The target is the Type IV secretion protein Rhs from Lysobacter.

Target sequence: MATKAEDRGLTSGEVAMLRQVFGSSVDYSAVKLHNHGYWMLFGFQPDDTATAPNGEIYLPAELFKADFSLEMDVHKRLLVHEMTHVWQYQLGYPVKRVRAPRPRMSYAYTLAVGRKLRDYNMEAQGNILADYFLVKFRNAQNEVYEARYARYPNVLPLYESVLAPFIANPAETTNLPQVTE

Starting binder sequence: QLTPGMTRKEALEVVYELIIEFMDEDVPPPLTEEEKRKFKESWESGEDPEFSREELESMVERLLAAKQ

Here is the predicted structure of the unmutated complex.
Amino acid sequence: MATKAEDRGLTSGEVAMLRQVFGSSVDYSAVKLHNHGYWMLFGFQPDDTATAPNGEIYLPAELFKADFSLEMDVHKRLLVHEMTHVWQYQLGYPVKRVRAPRPRMSYAYTLAVGRKLRDYNMEAQGNILADYFLVKFRNAQNEVYEARYARYPNVLPLYESVLAPFIANPAETTNLPQVTE
Amino acid sequence: QLTPGMTRKEALEVVYELIIEFMDEDVPPPLTEEEKRKFKESWESGEDPEFSREELESMVERLLAAKQ
């Protein structure tokens, strides 16, 4: 029987996993995971969507895991996506203010050698970093969000080209989104 | 805050700004159940919420009154 955790901090396994992407740019001890949707979003709780509006992660019951580091790659990917919003928040990006009025914000992305992470909106950044995690650290390229890259030959250099400033120093605020489309 | 020349889209932007102020203080915005439903549908569909100009004006007045 699977045990559902209460509101909690990150596990040590989750921190180890997330450090592969964010290094020391995130204060992991400040992160809390909630086993319910974010109550203050327009007065309703999303019932099937994870959110991270305020540096904490809100996961409806069907998405919540006691330890994401022990779950399949699709669940690990979700945690990396939401931690990208925690990373944005902790670096001073106004996550709620940008996201709330933009229901149409695209989660899709197209990588290009001349582009950098800052050239993508906050949701695309979440998917880029989550997909990078799958490609680089999980040998799970076939599970990336962006289907055009699922079977893209030798894709890692393309991710690393876009992510070069982030990989060099994920704490640099110049990595934060410069666009909202 | 709303002016007679303001478009419906601009009025919606004012509503969002006011709602965000409640969210920043972790206080529920005083929205009706119908208004919450329309925002929920918008969030789930990825489309702008369907409010008339009159509905937006009513929301702005209520949100402003609740902020003191």
């Amino acid at each position: 029987m699977a045990t559902k955790a209460e509101d909690r901090g990150l596990t040590s396994g989750e921190v180890a996993m997330l450090r592969q992407v964010f290094g020391s740019s995130v204060d992991y001890s400040a992160v809390k995971l909630h086993n319910h949707g974010y109550w203050m979003l327009f007065g309703f709780q999303p019932d099937d969507t994870a959110t991270a509006p305020n540096g904490e992660i809100y996961l409806p019951a069907e998405l919540f895991k006691a330890d994401f580091s022990l779950e399949m790659d699709v669940h690990k990917r979700l945690l990396v996506h939401e931690m990208t919003h925690v990373w944005q928040y902790q670096l001073g990006y106004p996550v709620k203010r940008v996201r709330a009025p933009r229901p149409r914000m695209s989660y899709a992305y197209t990588l290009a050698v001349g582009r950098k992470l800052r050239d993508y909106n906050m949701e695309a950044q979440g998917n880029i970093l989550a997909d990078y995690f799958l490609v680089k650290f999980r040998n799970a390229q076939n599970e990336v969000y962006e289907a055009r890259y699922a079977r893209y030959p030798n894709v890692l250099p393309l991710y690393e080209s876009v992510l070069a400033p982030f990989i060099a120093n994920p704490a640099e605020t110049t990595n934060l989104p410069q666009v909202t489309e | 805050q709303l002016t007679p020349g303001m478009t419906r889209k601009e009025a919606l932007e004012v509503v969002y700004e006011l709602i965000i102020e409640f969210m920043d203080e972790d206080v529920p915005p005083p929205l009706t159940e119908e208004e919450k439903r329309k925002f929920k549908e918008s969030w789930e569909s990825g489309e702008d919420p369907e409010f008339s100009r009159e509905e937006l004006e009513s929301m702005v007045e209520r949100l402003l009154a609740a902020k003191q």

All structures and outcomes here are computed predictions, and none comes from a laboratory measurement.

## Design 1

What follows from changing the binder's glutamate 17 to valine, aspartate 26 to asparagine and leucine 31 to lysine?

The design badly underperforms in silico against the reference (the best design so far, here the starting binder). No reliable pose emerges. Losing Glu17's salt bridge to target Arg97, or placing a charge where Leu31 met target Phe42, could be responsible.

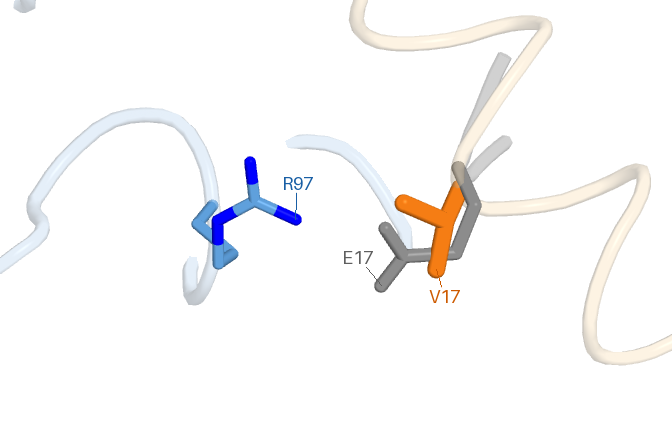
Glutamate 17 to valine, overlaid on the earlier pose near Arg97, with the old side chain gray, the new orange and target residues blue. These views use one predicted model apiece and draw its polar contacts as dashes; the discussion ignores those that don't recur across predictions.

## Design 2

How does the binder fare with tyrosine 16 to tryptophan, aspartate 26 to glutamate and glycine 46 to methionine?

It comes out ahead in the prediction and becomes the reference. In the first helix, Trp16 keeps target Ala100 and Pro101 and trades Phe42 for Trp39 and Phe44. Loop residue Met46 reaches target Tyr107, while Glu26 makes no lasting contact. Added nonpolar contact probably helps, though no substitution can be credited alone.

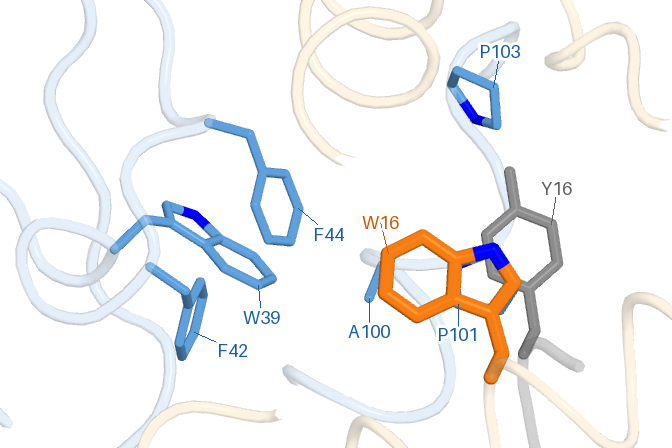
Tyrosine 16 to tryptophan among target Trp39, Phe42, Phe44, Ala100 and Pro101.

## Design 3

What about lysine 36 to leucine and tryptophan 43 to lysine, in the binder's second helix?

The pair is predicted to be harmful. Leu36 settles against target Gly43 and Phe44, but Lys43 only grazes the target, where tryptophan lay against Pro46, Arg99 and Ala100. Losing that broad ring is the likelier cause.

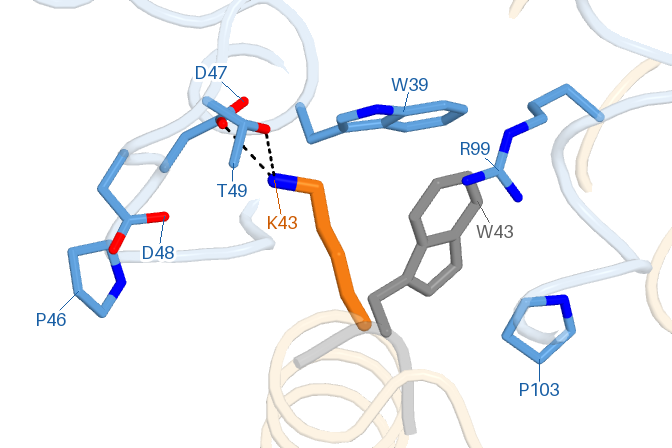
Tryptophan 43 to lysine near target Trp39, Pro46 and Arg99.

## Design 4

What does proline 29 to aspartate do in the loop after the binder's first helix?

It is predicted to be very harmful, leaving no dependable pose. Pro29 rested on target Phe42. Aspartate is a poor partner for an aromatic ring and may also loosen the loop.

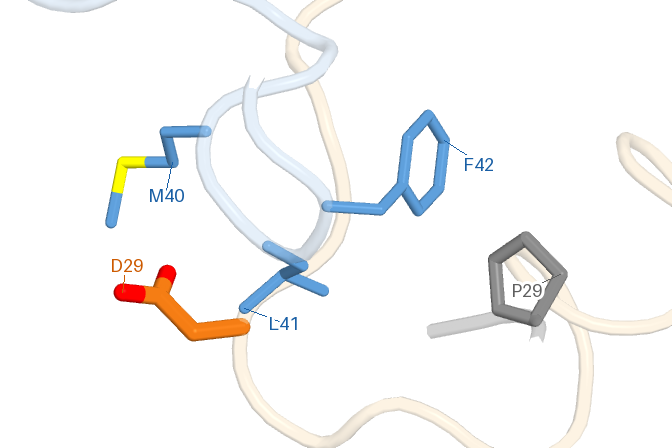
Proline 29 to aspartate, overlaid on the earlier pose beside target Phe42.

## Design 5

How do isoleucine 20 to glutamate, methionine 23 to isoleucine and aspartate 24 to glutamine affect the binder?

The design falls far behind in the prediction and cannot be placed with confidence. Ile20 lay along target Arg97, Met23 touched Tyr38, Trp39, Phe42 and Lys96, and Asp24 formed a salt bridge with Lys96. Any of these disruptions could matter.

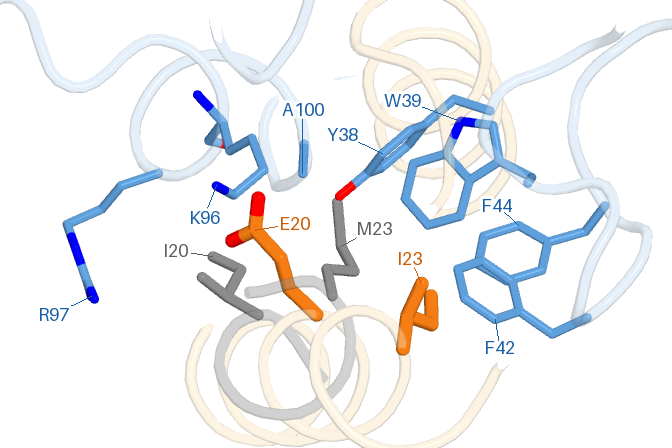
Methionine 23 to isoleucine and isoleucine 20 to glutamate, overlaid on the earlier pose near target Trp39, Phe42, Lys96 and Arg97.

## Design 6

What happens when the binder takes glutamate 26 to tyrosine, lysine 36 to glutamate and lysine 40 to arginine?

It underperforms severely in silico, with no trustworthy pose. Lys40 had contacted target Phe44 and paired with Asp47, while the other two contributed little contact. The charge reversal at 36 is one suspect, but the effects cannot be separated.

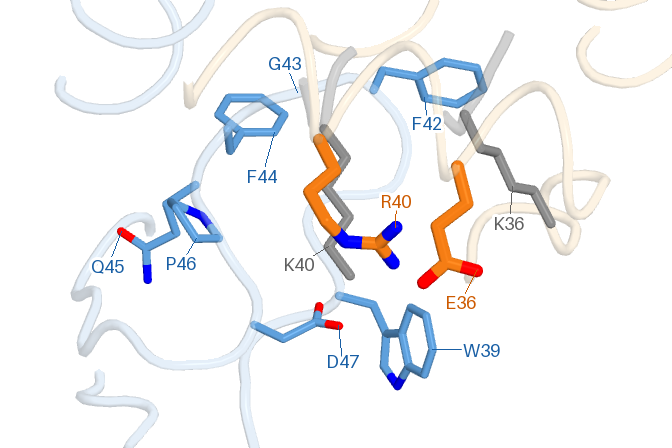
Lysine 40 to arginine and lysine 36 to glutamate near target Phe42, Phe44 and Asp47.

## Design 7

What is the effect of lysine 40 to glutamine with aspartate 48 to tyrosine?

The pair is predicted to be helpful and is carried forward. Binder Gln40 stays against target Phe44 but gives up the salt bridge to Asp47. Tyr48 exchanges a salt bridge with target Arg104 for close contact with Pro103 and Arg104, both plausible partners for a flat ring.

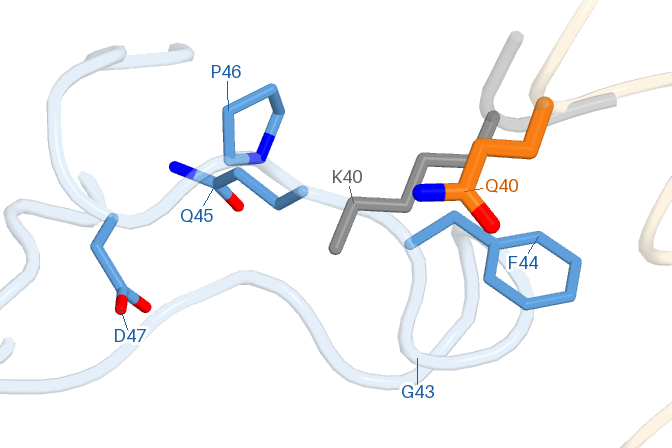
Lysine 40 to glutamine beside target Phe44, Gln45 and Asp47.

## Design 8

How do valine 27 to isoleucine and phenylalanine 39 to valine compare with the reference?

They are predicted to be harmless but bring no gain, so neither is kept. Binder position 27 remains peripheral. Val39 meets target Trp39 and Phe44 where phenylalanine had no stable contact, so a new contact need not mean a better design.

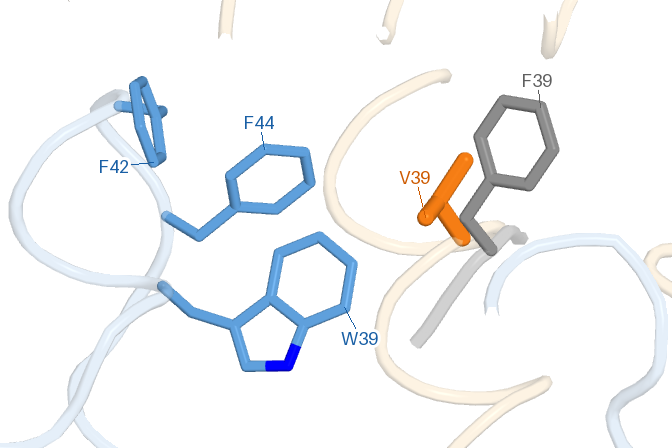
Phenylalanine 39 to valine near target Trp39, Phe42 and Phe44.

## Design 9

What comes of isoleucine 20 to glutamine in the binder's first helix?

This design comes out far behind in the prediction. Gln20 hydrogen-bonds to target Arg97 and its backbone but loses isoleucine's contact with Lys96, and binder Asp24 loses its salt bridge to that lysine, which now pairs with Glu26. Together with the earlier glutamate variant, this suggests position 20 needs a nonpolar group against the stems of these basic residues.

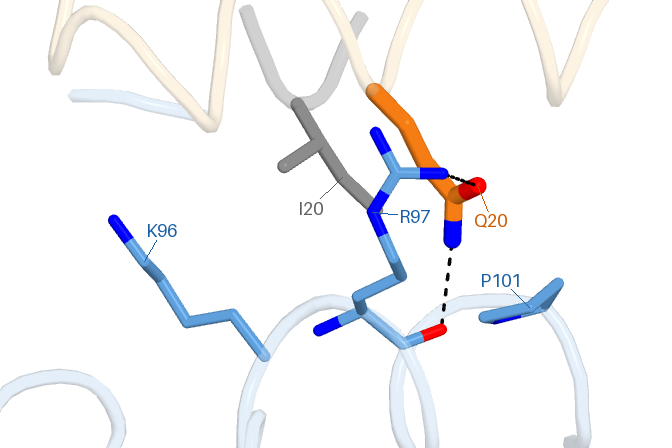
Isoleucine 20 to glutamine beside target Lys96 and Arg97.

## Design 10

How does the binder respond to tryptophan 43 to phenylalanine and methionine 46 to valine?

It underperforms in silico. Trp43 hydrogen-bonded to the backbone of target Ala100, which phenylalanine, lacking the ring NH, only brushes. Val46 does sit against target Arg104. Both designs that replace Trp43 slip, hinting at its value, though each carries another substitution.

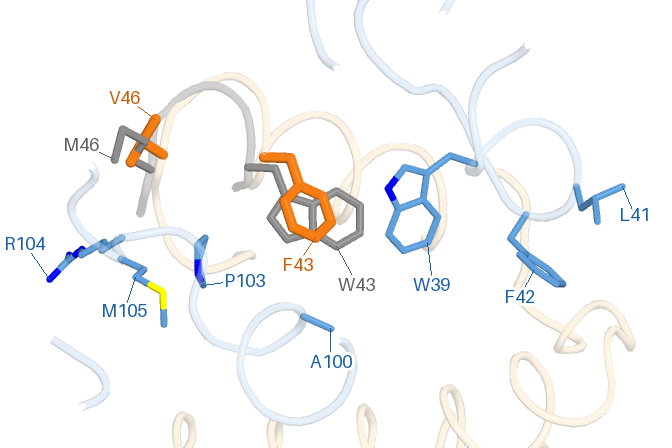
Tryptophan 43 to phenylalanine and methionine 46 to valine near target Ala100, Pro103 and Arg104.

## Design 11

What about glutamate 17 to glutamine with lysine 36 to valine?

The prediction is about level, and the reference stands. Binder Gln17 loses the salt bridge to target Arg97, and Val36 keeps Phe44 but not Phe42. New contacts, including a hydrogen bond from binder Trp16 to target Ala100's backbone, may compensate.

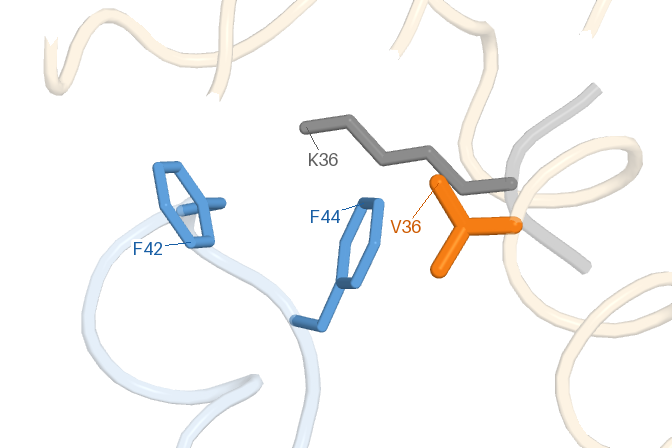
Lysine 36 to valine beside target Phe42 and Phe44.

## Design 12

What happens on changing tyrosine 48 to aspartate, the binder's original residue?

The reversal is predicted to be harmful. Aspartate only skims target Pro103 and Arg104, which tyrosine covered. This isolates position 48 and suggests that a ring serves better here than an opposite charge.

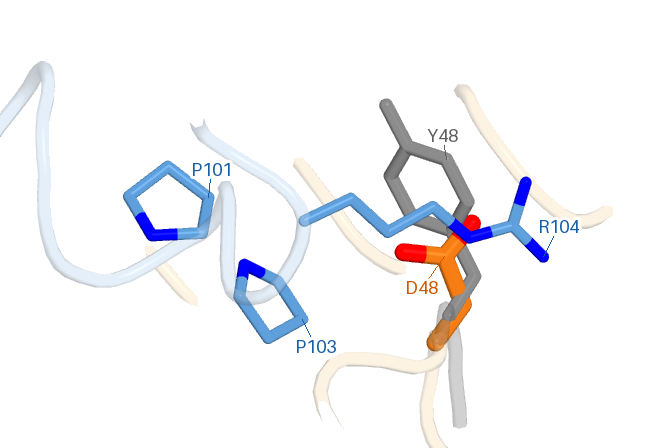
Tyrosine 48 to aspartate near target Pro103 and Arg104.

## Design 13

How does tryptophan 16 to methionine fare?

It underperforms by a wide margin in silico. Both binder residues touch target Ala100 and Pro101, so the contacts do not explain the drop. A large, rigid ring may fill this space better than a flexible chain.

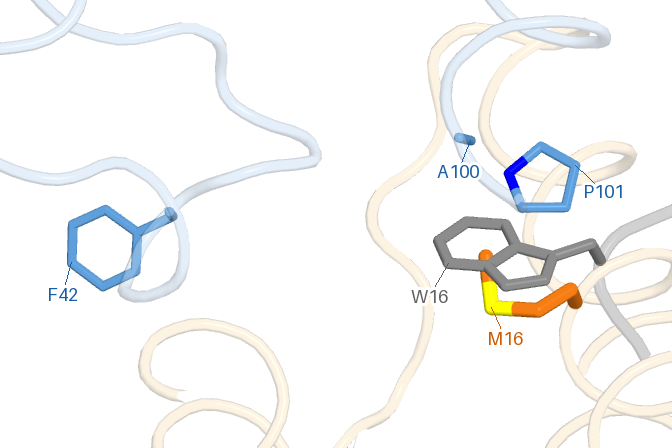
Tryptophan 16 to methionine beside target Ala100 and Pro101.

## Design 14

What results from glutamate 17 to glutamine with serine 42 to methionine?

The combination is predicted to be very harmful. Binder Gln17 keeps a hydrogen bond to target Arg97 in place of the salt bridge. Met42 presses against target Pro103, and binder Tyr48 loses Arg104. Since Gln17 was tolerated earlier, suspicion falls on the bulk at 42.

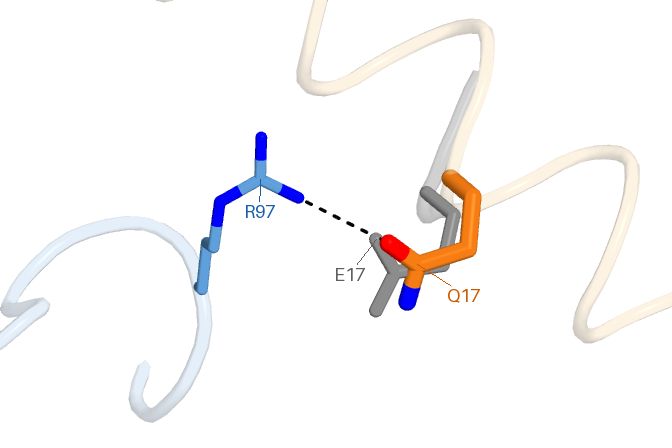
Glutamate 17 to glutamine beside target Arg97.

## Design 15

What does methionine 23 to leucine do at the end of the binder's first helix?

It outperforms the reference in silico and replaces it. Leu23 keeps target Lys96 and exchanges Tyr38 for Trp39 and Phe42. Its compact, forked side chain seems to suit this aromatic patch. Shape may matter too, since isoleucine, branched nearer the backbone, appeared in a design that fell far behind, albeit with other substitutions.

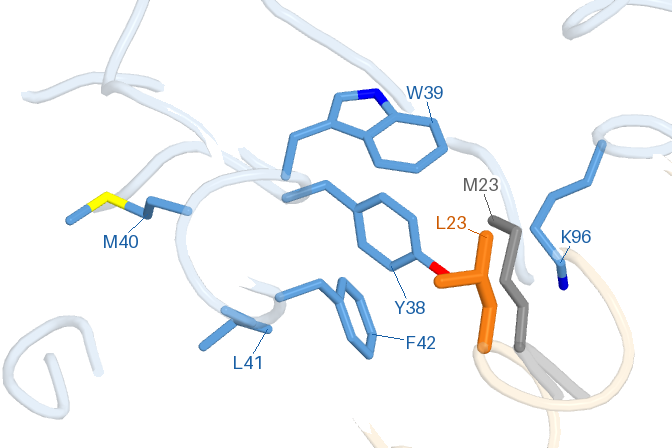
Methionine 23 to leucine among target Tyr38, Trp39, Phe42 and Lys96.

## Design 16

What is the effect of serine 42 to glutamine in the binder's second helix?

The design lands far behind in the prediction. Gln42 leans on target Pro103, which serine hardly reached, while binder Lys36 loses its hydrogen bond to target Gly43's backbone. As with methionine, a longer side chain may push the helix out of position.

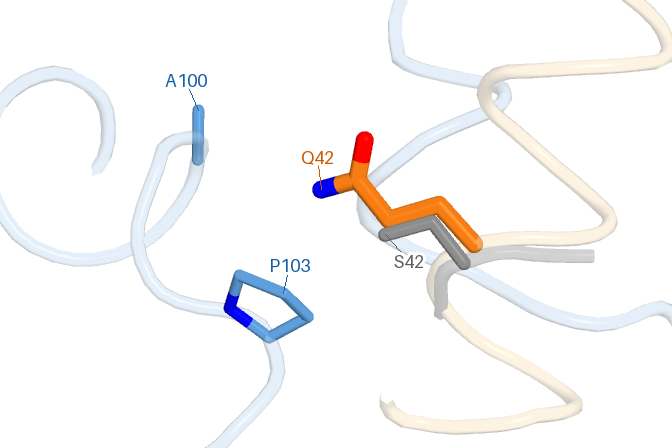
Serine 42 to glutamine near target Ala100 and Pro103.

## Design 17

How do proline 4 to glutamate, arginine 53 to tyrosine and glutamate 61 to arginine affect the binder?

Together they are predicted to be harmful. None of these positions holds a contact with the target before or after, yet binder Met46 loses target Tyr107. An indirect effect on the fold is possible.

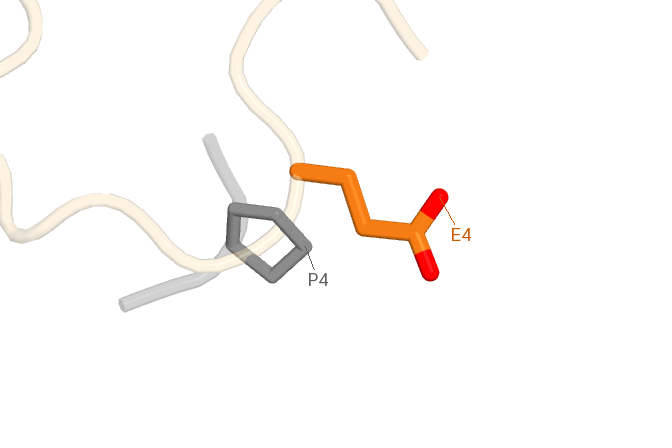
Proline 4 to glutamate, with no target residue close enough to draw.

## Design 18

What about arginine 53 to tyrosine with alanine 65 to lysine, in the binder's third helix?

This design underperforms in silico. Neither position engages the target, so contacts offer no explanation. Tyr53 is shared with the previous design but is never tested alone.

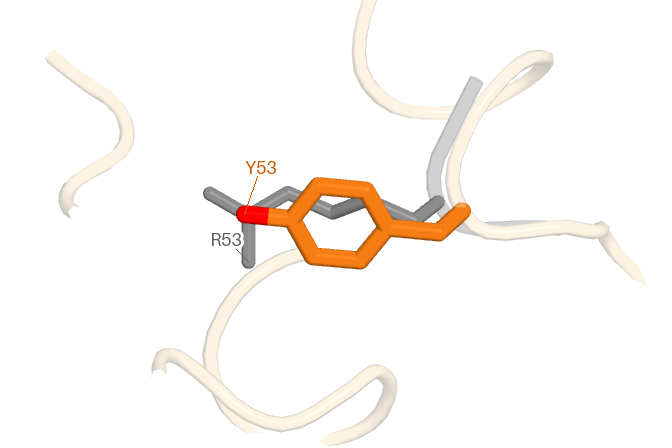
Arginine 53 to tyrosine, with no target residue close enough to draw.

## What the predictions favor

Design 15 is the best overall, far ahead of the starting binder in the prediction and with a confidently modelled interface. It carries Trp16, Leu23, Glu26, Gln40, Met46 and Tyr48.

Final binder sequence: QLTPGMTRKEALEVVWELIIEFLDEEVPPPLTEEEKRKFQESWESMEYPEFSREELESMVERLLAAKQ

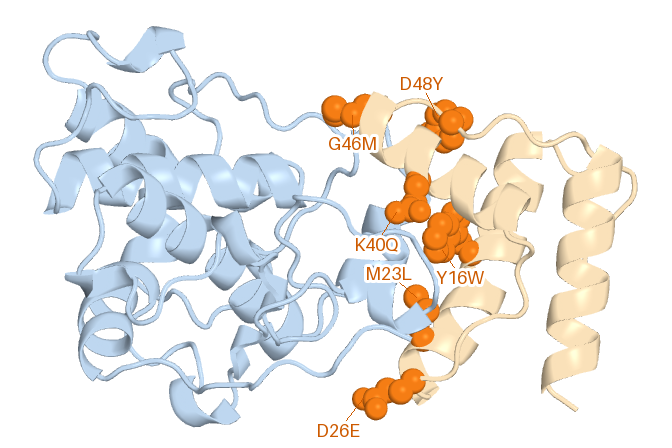
The final complex, with the target pale blue, the binder pale orange and side chains that differ from the start as orange spheres.

The predictions favor nonpolar cover for the target's Trp39, Phe42 and Phe44, supplied by binder Trp16, Leu23, Pro28, Pro29, Leu31 and Trp43. Trp16 also reaches target Ala100 and Pro101, and single substitutions support tryptophan at 16, leucine at 23 and proline at 29.

Near the target's basic residues, they favor nonpolar Ile20 against Lys96 and Arg97, and aromatic Tyr48 against Pro103 and Arg104. Binder Glu13, Glu17, Asp24 and Glu47 add salt bridges to target Arg102, Arg97, Lys96 and Arg104 respectively, though the Glu17 bridge appears dispensable. Binder Lys36 and Gln40 hydrogen-bond to the backbone of target Gly43 and Gln45, and Met46 rests on Tyr107.

They disfavor polar residues at binder position 20, aspartate at 29 or 48, methionine at 16, long side chains at 42 and, less certainly, replacing Trp43 or putting tyrosine at 53.